# A nanobody against a YdhG-like protein, mutation by mutation

The starting design is a 121-residue nanobody that sits against strands and loops of its target, a YdhG-like domain-containing protein from Lapidilactobacillus.

Target sequence: MVKYENLPESLAAIPETKYAERIADFIKWVQAEFPNLQLRLAWNQPMFTDHGTFILGLSAAKNHMAIAAEDRAFTKFLPEIEAAGYPHTKQLFQIPWTATIDHDLLKRLIRFNIDDKADVTTVWR

Starting nanobody: QVQLQESGGGLEQPGGSLRLSCATSGVLIRDVLIGWYRQAPGKQRELVATFLTFLGEKYADFVEGRFTISRDNAKNTVYLQMNGLRPEDTAVYYCHANLDDITTDDYEDYWGQGTQVTVSS

Backbone model:
């Protein structure tokens, strides 16, 4: 698997420019709201970490932006994810490109992971 | 050392089913990107399905809902359930893992030896 070196290379792999721009805008929003998170790539996809532990991951699919937050956060916020009308798998939720991003939900989910993982020293909880 | 061993290939009729297995050792499958590629004669190797560790499952468009990737973490094994087989699915199927150790920036690809799937025309 070819390794991308930076975020622009990862975004350039998204066929639709408007979806790449939407992901770039979302990343900027996360960085503004949580300036202590570190952005990096993992398996060529954007990942936010705090002191080396995973906080939030995202990717583009054909019809949605996928959001990963690990099982504990996903389970805790699942009722709100469903109330927002977002489809989901067992561990991911999906924000259709046609849907509005619920920034309040995402802020609370990210803050939960930062707090719950404050003493976690591994990538995964 | 990481080892990937595929099994479950064979000859099937159109519309038939096969279940491929990838027995994995040397790494926990939950810690890697792991899935399936295929290579037909005279073609380039192409993605079929993969687990993207934190991002769930991804399928190639040609799968069209016919194949399902799954895993058994206790057995450290990944599966590909192939239904509705077509002659164009004839290929060698490879298990693939990518070890992206983001703490050390190590980046490694691993491939199995492949298993032949043949769908009669």
């Amino acid at each position: 698997m070819v390794k991308y070196e930076n975020l622009p290379e990862s975004l350039a792999a998204i066929p639709e420019t408007k979806y790449a721009e939407r992901i770039a805008d979302f990343i900027k929003w996360v960085q503004a709201e949580f300036p202590n998170l570190q952005l990096r790539l993992a398996w060529n996809q954007p990942m936010f970490t705090d002191h080396g532990t995973f906080i939030l991951g995202l990717s583009a699919a054909k019809n949605h932006m996928a959001i990963a937050a690990e099982d504990r956060a996903f389970t805790k916020f699942l009722p709100e994810i469903e109330a927002a009308g977002y489809p989901h798998t067992k561990q991911l939720f999906q924000i259709p490109w046609t849907a509005t991003i619920d920034h309040d939900l995402l802020k609370r989910l990210i803050r939960f992971n930062i707090d719950d993982k404050a003493d976690v020293t591994t990538v995964w909880r | 050392q990481v080892q990937l061993q595929e099994s479950g290939g064979g000859l099937e009729q159109p519309g038939g089913s096969l279940r491929l297995s990838c027995a994995t050792s040397g790494v926990l499958i939950r810690d890697v990107l792991i899935g399936w590629y295929r290579q037909a004669p005279g073609k380039q190797r192409e993605l079929v399905a993969t687990f993207l560790t934190f991002l769930g499952e991804k399928y190639a468009d040609f799968v069209e809902g016919r194949f399902t990737i799954s895993r058994d973490n206790a057995k450290n094994t990944v599966y590909l359930q192939m239904n509705g087989l077509r002659p164009e699915d004839t290929a060698v199927y490879y298990c693939h893992a990518n070890l992206d150790d983001i703490t050390t920036d190590d980046y490694e690809d691993y491939w199995g030896q492949g298993t032949q799937v043949t769908v009669s025309s």

All three binding loops (CDR1, CDR2 and CDR3) meet around the target's W43. CDR2 also lays hydrophobic side chains on the strands, while CDR3 reaches the target's R40 and N-terminus. Numbering runs sequentially along each chain, with no antibody scheme. Every structure here, and every gain, loss or neutral effect, is a computational estimate rather than a measurement.

## 1. What happens with T53R?

Binder T53, in CDR2, rests against target W43. The mutation is disfavored by the calculation, and no reliable pose emerges. A long, charged arginine may be hard to fit beside the tryptophan.

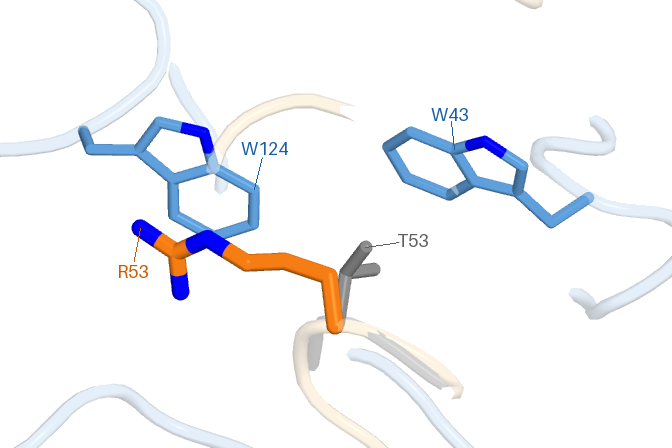
T53R near target W43 and W124, with the old side chain gray, the new one orange and target residues blue. Here and below, any dashes link polar atoms that lie close in one sampled model; the text counts only contacts that most of the models share.

## 2. How does D109Q fare?

In CDR3, D109 hydrogen-bonds to the backbone of target M1. Substituting the longer, neutral glutamine is predicted to be damaging. The nanobody's placement becomes uncertain, leaving no contacts to explain why.

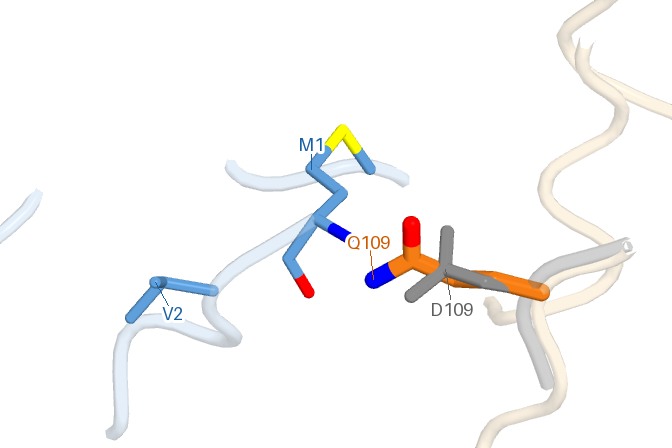
D109Q laid onto the earlier pose, beside target M1 and V2.

## 3. What does L33P do?

L33 of CDR1 touches target M1 and W43. The calculation disfavors proline and finds no convincing pose. Proline restricts the backbone and lacks an amide hydrogen, so it may distort this segment.

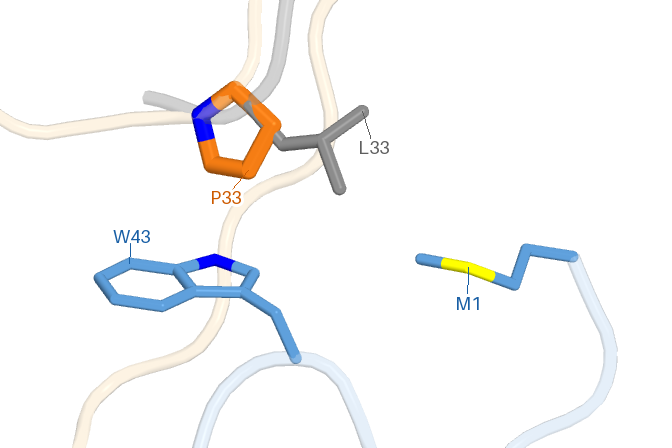
L33P with target M1 and W43.

## 4. What follows from L55D?

Binder L55 lies against target Q45, L58 and S59. Aspartate is predicted to be damaging, and the complex is left ill-defined. Partly burying a charge in place of a hydrophobic group is probably costly.

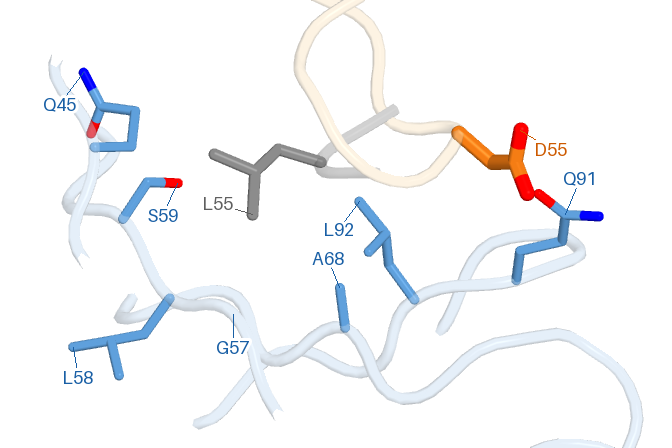
L55D laid onto the earlier pose, near target Q45, L58 and S59.

## 5. What about L55H?

The same leucine, resting on target Q45, L58 and S59, now becomes histidine. This candidate is disfavored, again without a dependable pose. Both results suggest that the site prefers a nonpolar side chain.

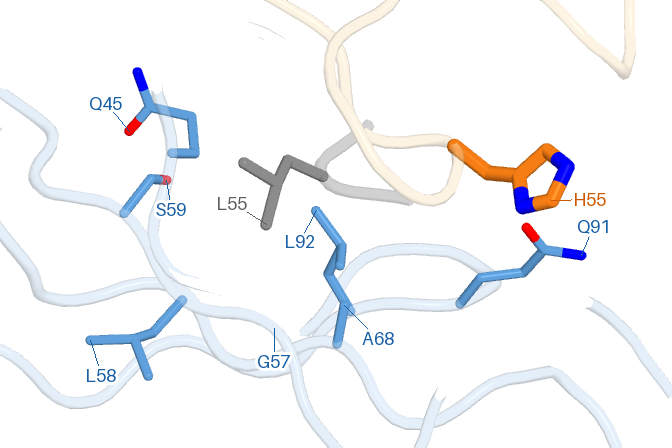
L55H laid onto the earlier pose, near target Q45, L58 and S59.

## 6. What is the effect of D105L?

D105 in CDR3 only grazes target K3. Leucine is predicted to be damaging, and no clear pose results. The acid may help by complementing nearby positive charge, even with little direct contact.

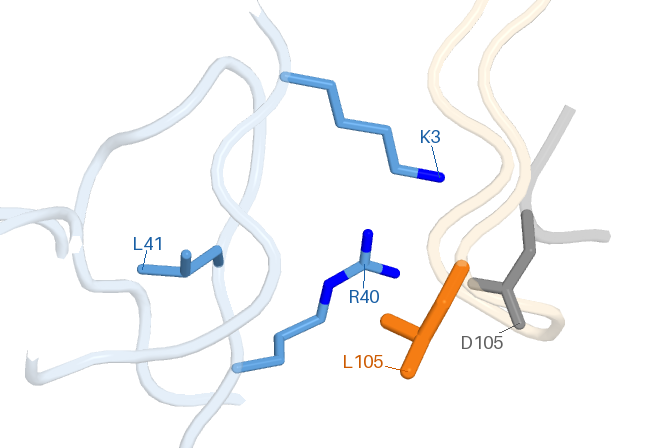
D105L near target K3, R40 and L41.

## 7. How does F54L compare?

The binder's F54 spreads over target A42, W43, M47, F54, G57, A68 and W124. Leucine is disfavored by the calculation, which cannot place the nanobody with confidence. In this still unmutated background, the pose may depend on the ring's broad contact.

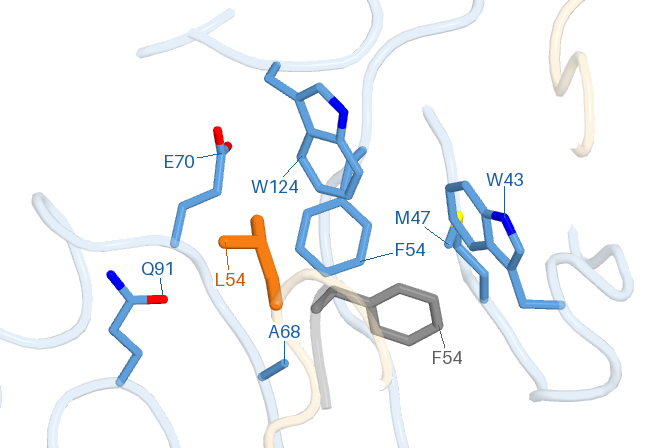
Binder F54L among target W43, M47, F54, A68 and W124.

## 8. What comes of L52A?

L52 in CDR2 makes no consistent contact with the target. Alanine is predicted to be advantageous, and this candidate becomes the working design. A52 now touches target W43, while binder T53 leaves W43 and binder L55 leaves target S59. Removing bulk plausibly lets the loop settle differently.

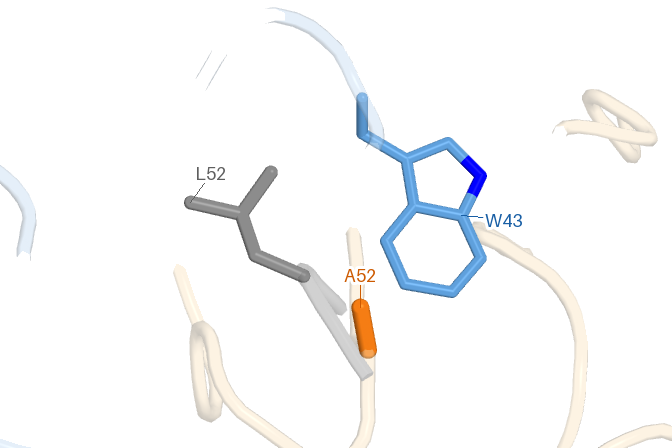
L52A beside target W43.

## 9. What do L55I+N98V+D109Q do together?

In the working design, L55 touches target Q45, N98 touches target M1 and W43 with a backbone hydrogen bond to the latter, and D109 bonds to M1's backbone. The calculation favors the combination, and all three mutations are carried forward.

The new residues keep those contacts. Binder D105 gains a salt bridge to target R40, and binder A52 loses its packing against W43. Branched, nonpolar isoleucine and valine may suit these surfaces, but no single mutation can be credited. D109Q was disfavored alone, so either its effect depends on context or the others outweigh it.

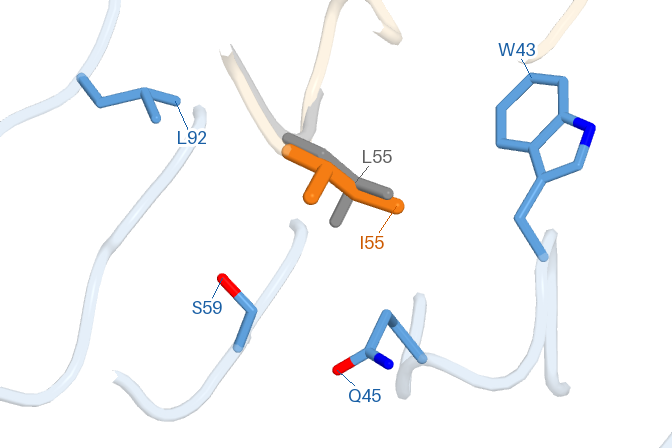
L55I near target W43, Q45, S59 and L92.

## 10. Where does F54V lead?

Binder F54 now contacts target A42, W43, Q45, M47, F54, G57 and A68. Valine is predicted to be tolerated, with no clear gain, so the working design stands. It touches target W43, F54, A68 and W124, and binder D100 gains a salt bridge to target K3. That may offset the loss of the ring.

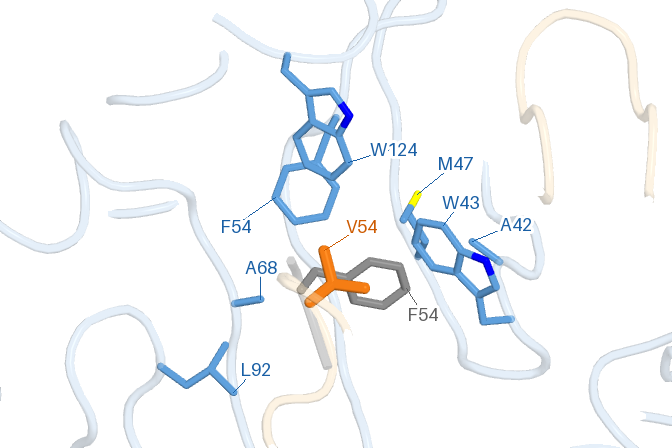
Binder F54V among target W43, F54, A68 and W124.

## 11. What about F54S?

Here the same ring, with its broad contact around target W43 and M47, gives way to a small, polar serine. The mutation is favored by the calculation and joins the working design.

S54 touches only the target's F54, but binder R30 gains a backbone hydrogen bond to target W124, and binder T53 packs against that tryptophan. A small residue probably lets its neighbors approach W124.

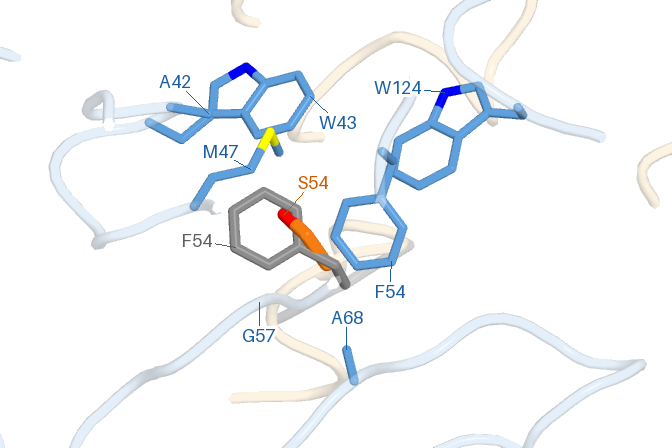
Binder F54S among target W43, M47, F54 and W124.

## 12. How does R30I fare?

R30 in CDR1 leans on target W124 and bonds to it through the backbone. Isoleucine is predicted to be neutral and is not adopted. Both interactions persist, suggesting that neither needs arginine's charge.

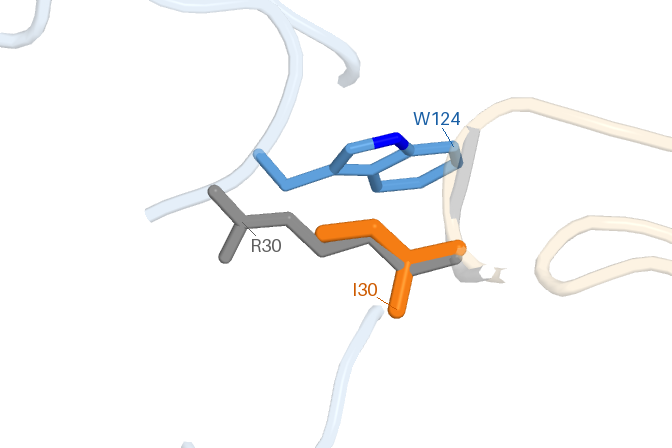
R30I beside target W124.

## 13. What happens with D100Y?

Binder D100 forms salt bridges with target K3 and R40, touches target W43 and hydrogen-bonds to its backbone. Tyrosine is predicted to be severely damaging.

It packs against target A42 and W43, but the salt bridges and hydrogen bond vanish and the pose shifts. Binder V98 loses contact with target M1, I102 with target V123, and Y107 loses its bond to M1. New packing elsewhere, including binder A52 and I55 on W43, apparently cannot replace a well-placed carboxylate.

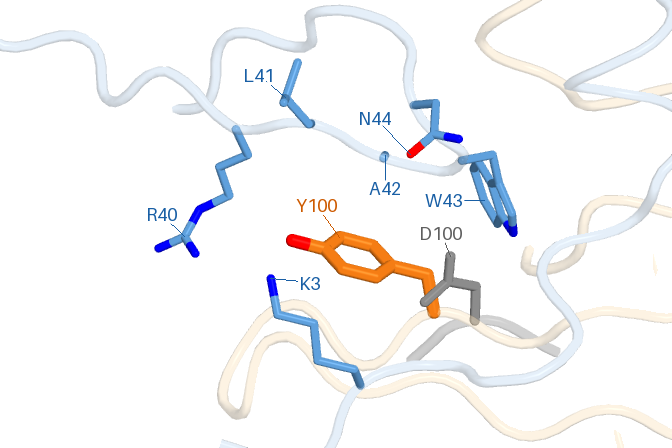
D100Y among target K3, R40, A42 and W43.

## 14. What does A52S do?

Binder A52 now only brushes target W43. The calculation disfavors serine, although S52 packs against W43 and binder L33 gains contact with target M1. These contacts do not explain the result; possibly the hydroxyl is shielded from water without finding a partner.

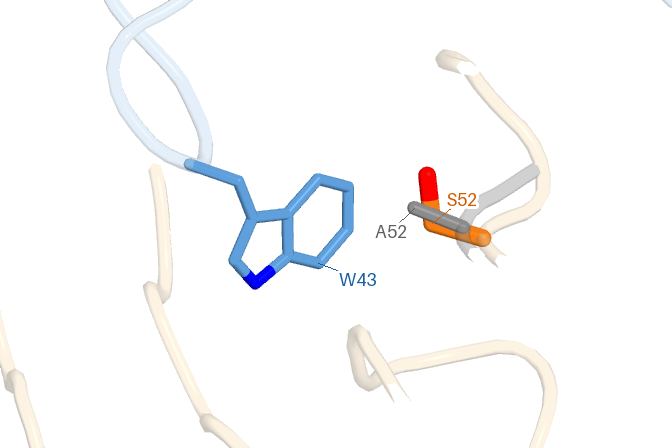
A52S beside target W43.

## 15. What is the effect of I102F?

I102 in CDR3 packs against target R40 and V123 and makes a backbone hydrogen bond to R40. Phenylalanine is predicted to be damaging. Only its packing on R40 survives, and binder Y107 loses its bond to target M1. Binder F51 gains contact with target Q91, and A52 and I55 with target W43, but the larger ring probably unseats CDR3.

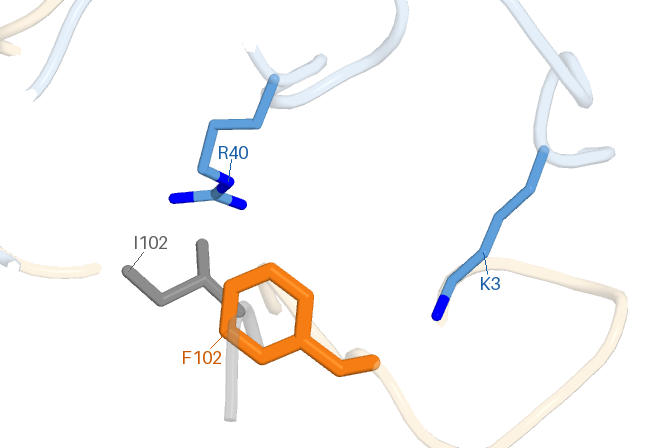
I102F near target K3 and R40, with the old binder laid onto the new pose.

## 16. How does S54L compare?

Binder S54 touches just the target's F54. Leucine is disfavored by the calculation. It adds contact with target W43, but binder R30 and D31 lose their hydrogen bonds to target W124, and R30 its packing. The added bulk seems to hold CDR1 away.

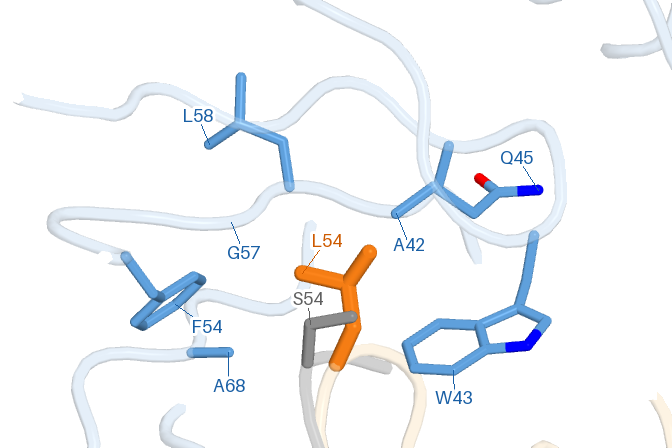
Binder S54L among target W43, Q45, F54 and A68.

## 17. What comes of R30Y?

Binder R30, with its packing and backbone hydrogen bond to target W124, becomes tyrosine. The mutation is predicted to be tolerated, leaving the working design unchanged. Y30 keeps the packing without the bond, so ring contact may compensate.

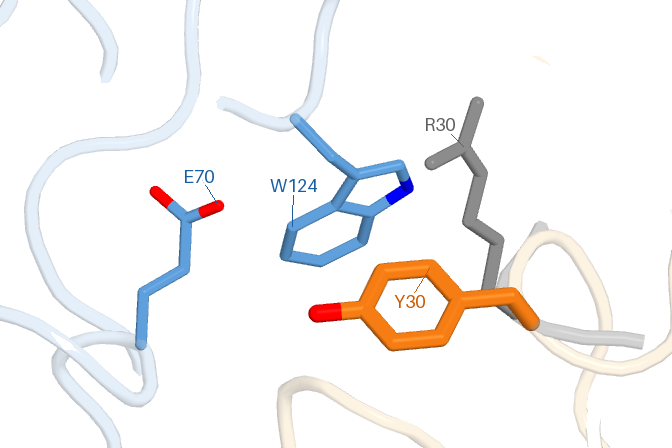
R30Y near target E70 and W124.

## Which design results?

The best design carries L52A+F54S+L55I+N98V+D109Q. The calculation strongly favors it over the start, though confidence in its predicted interface is only moderate.

Final nanobody: QVQLQESGGGLEQPGGSLRLSCATSGVLIRDVLIGWYRQAPGKQRELVATFATSIGEKYADFVEGRFTISRDNAKNTVYLQMNGLRPEDTAVYYCHAVLDDITTDDYEQYWGQGTQVTVSS

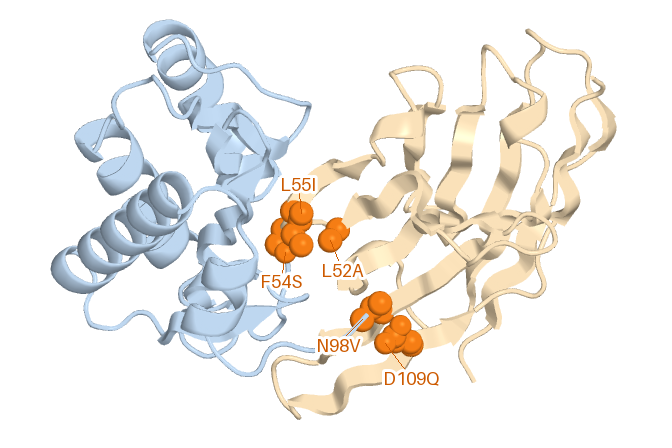
The final complex, with the target pale blue, the binder pale orange and side chains that differ from the start as orange spheres.

## What does this target want from a binder?

The predictions favor a CDR3 anchored across the target's N-terminus, R40 and W43. On the binder, that means aspartate at 100 to pair with target K3 and R40, and isoleucine at 102 against target R40 and V123. Aromatic replacements are disfavored at both, especially at 100. Binder V98, Y107 and Q109 gather around target M1, though their separate contributions are unresolved.

In CDR2, the predictions favor small, nonpolar alanine at 52 and an aliphatic residue at 55. Once the other mutations are present, they prefer serine at 54 to larger hydrophobic residues, apparently because CDR1 can then reach target W124. Binder position 30 accepts varied side chains that pack on that tryptophan.

Judging from the starting design, it is best to avoid proline at binder position 33, arginine at 53, aspartate or histidine at 55 and leucine at 105. More generally, the predictions do not reward extra packing that costs the polar contacts with target K3, R40 or W124.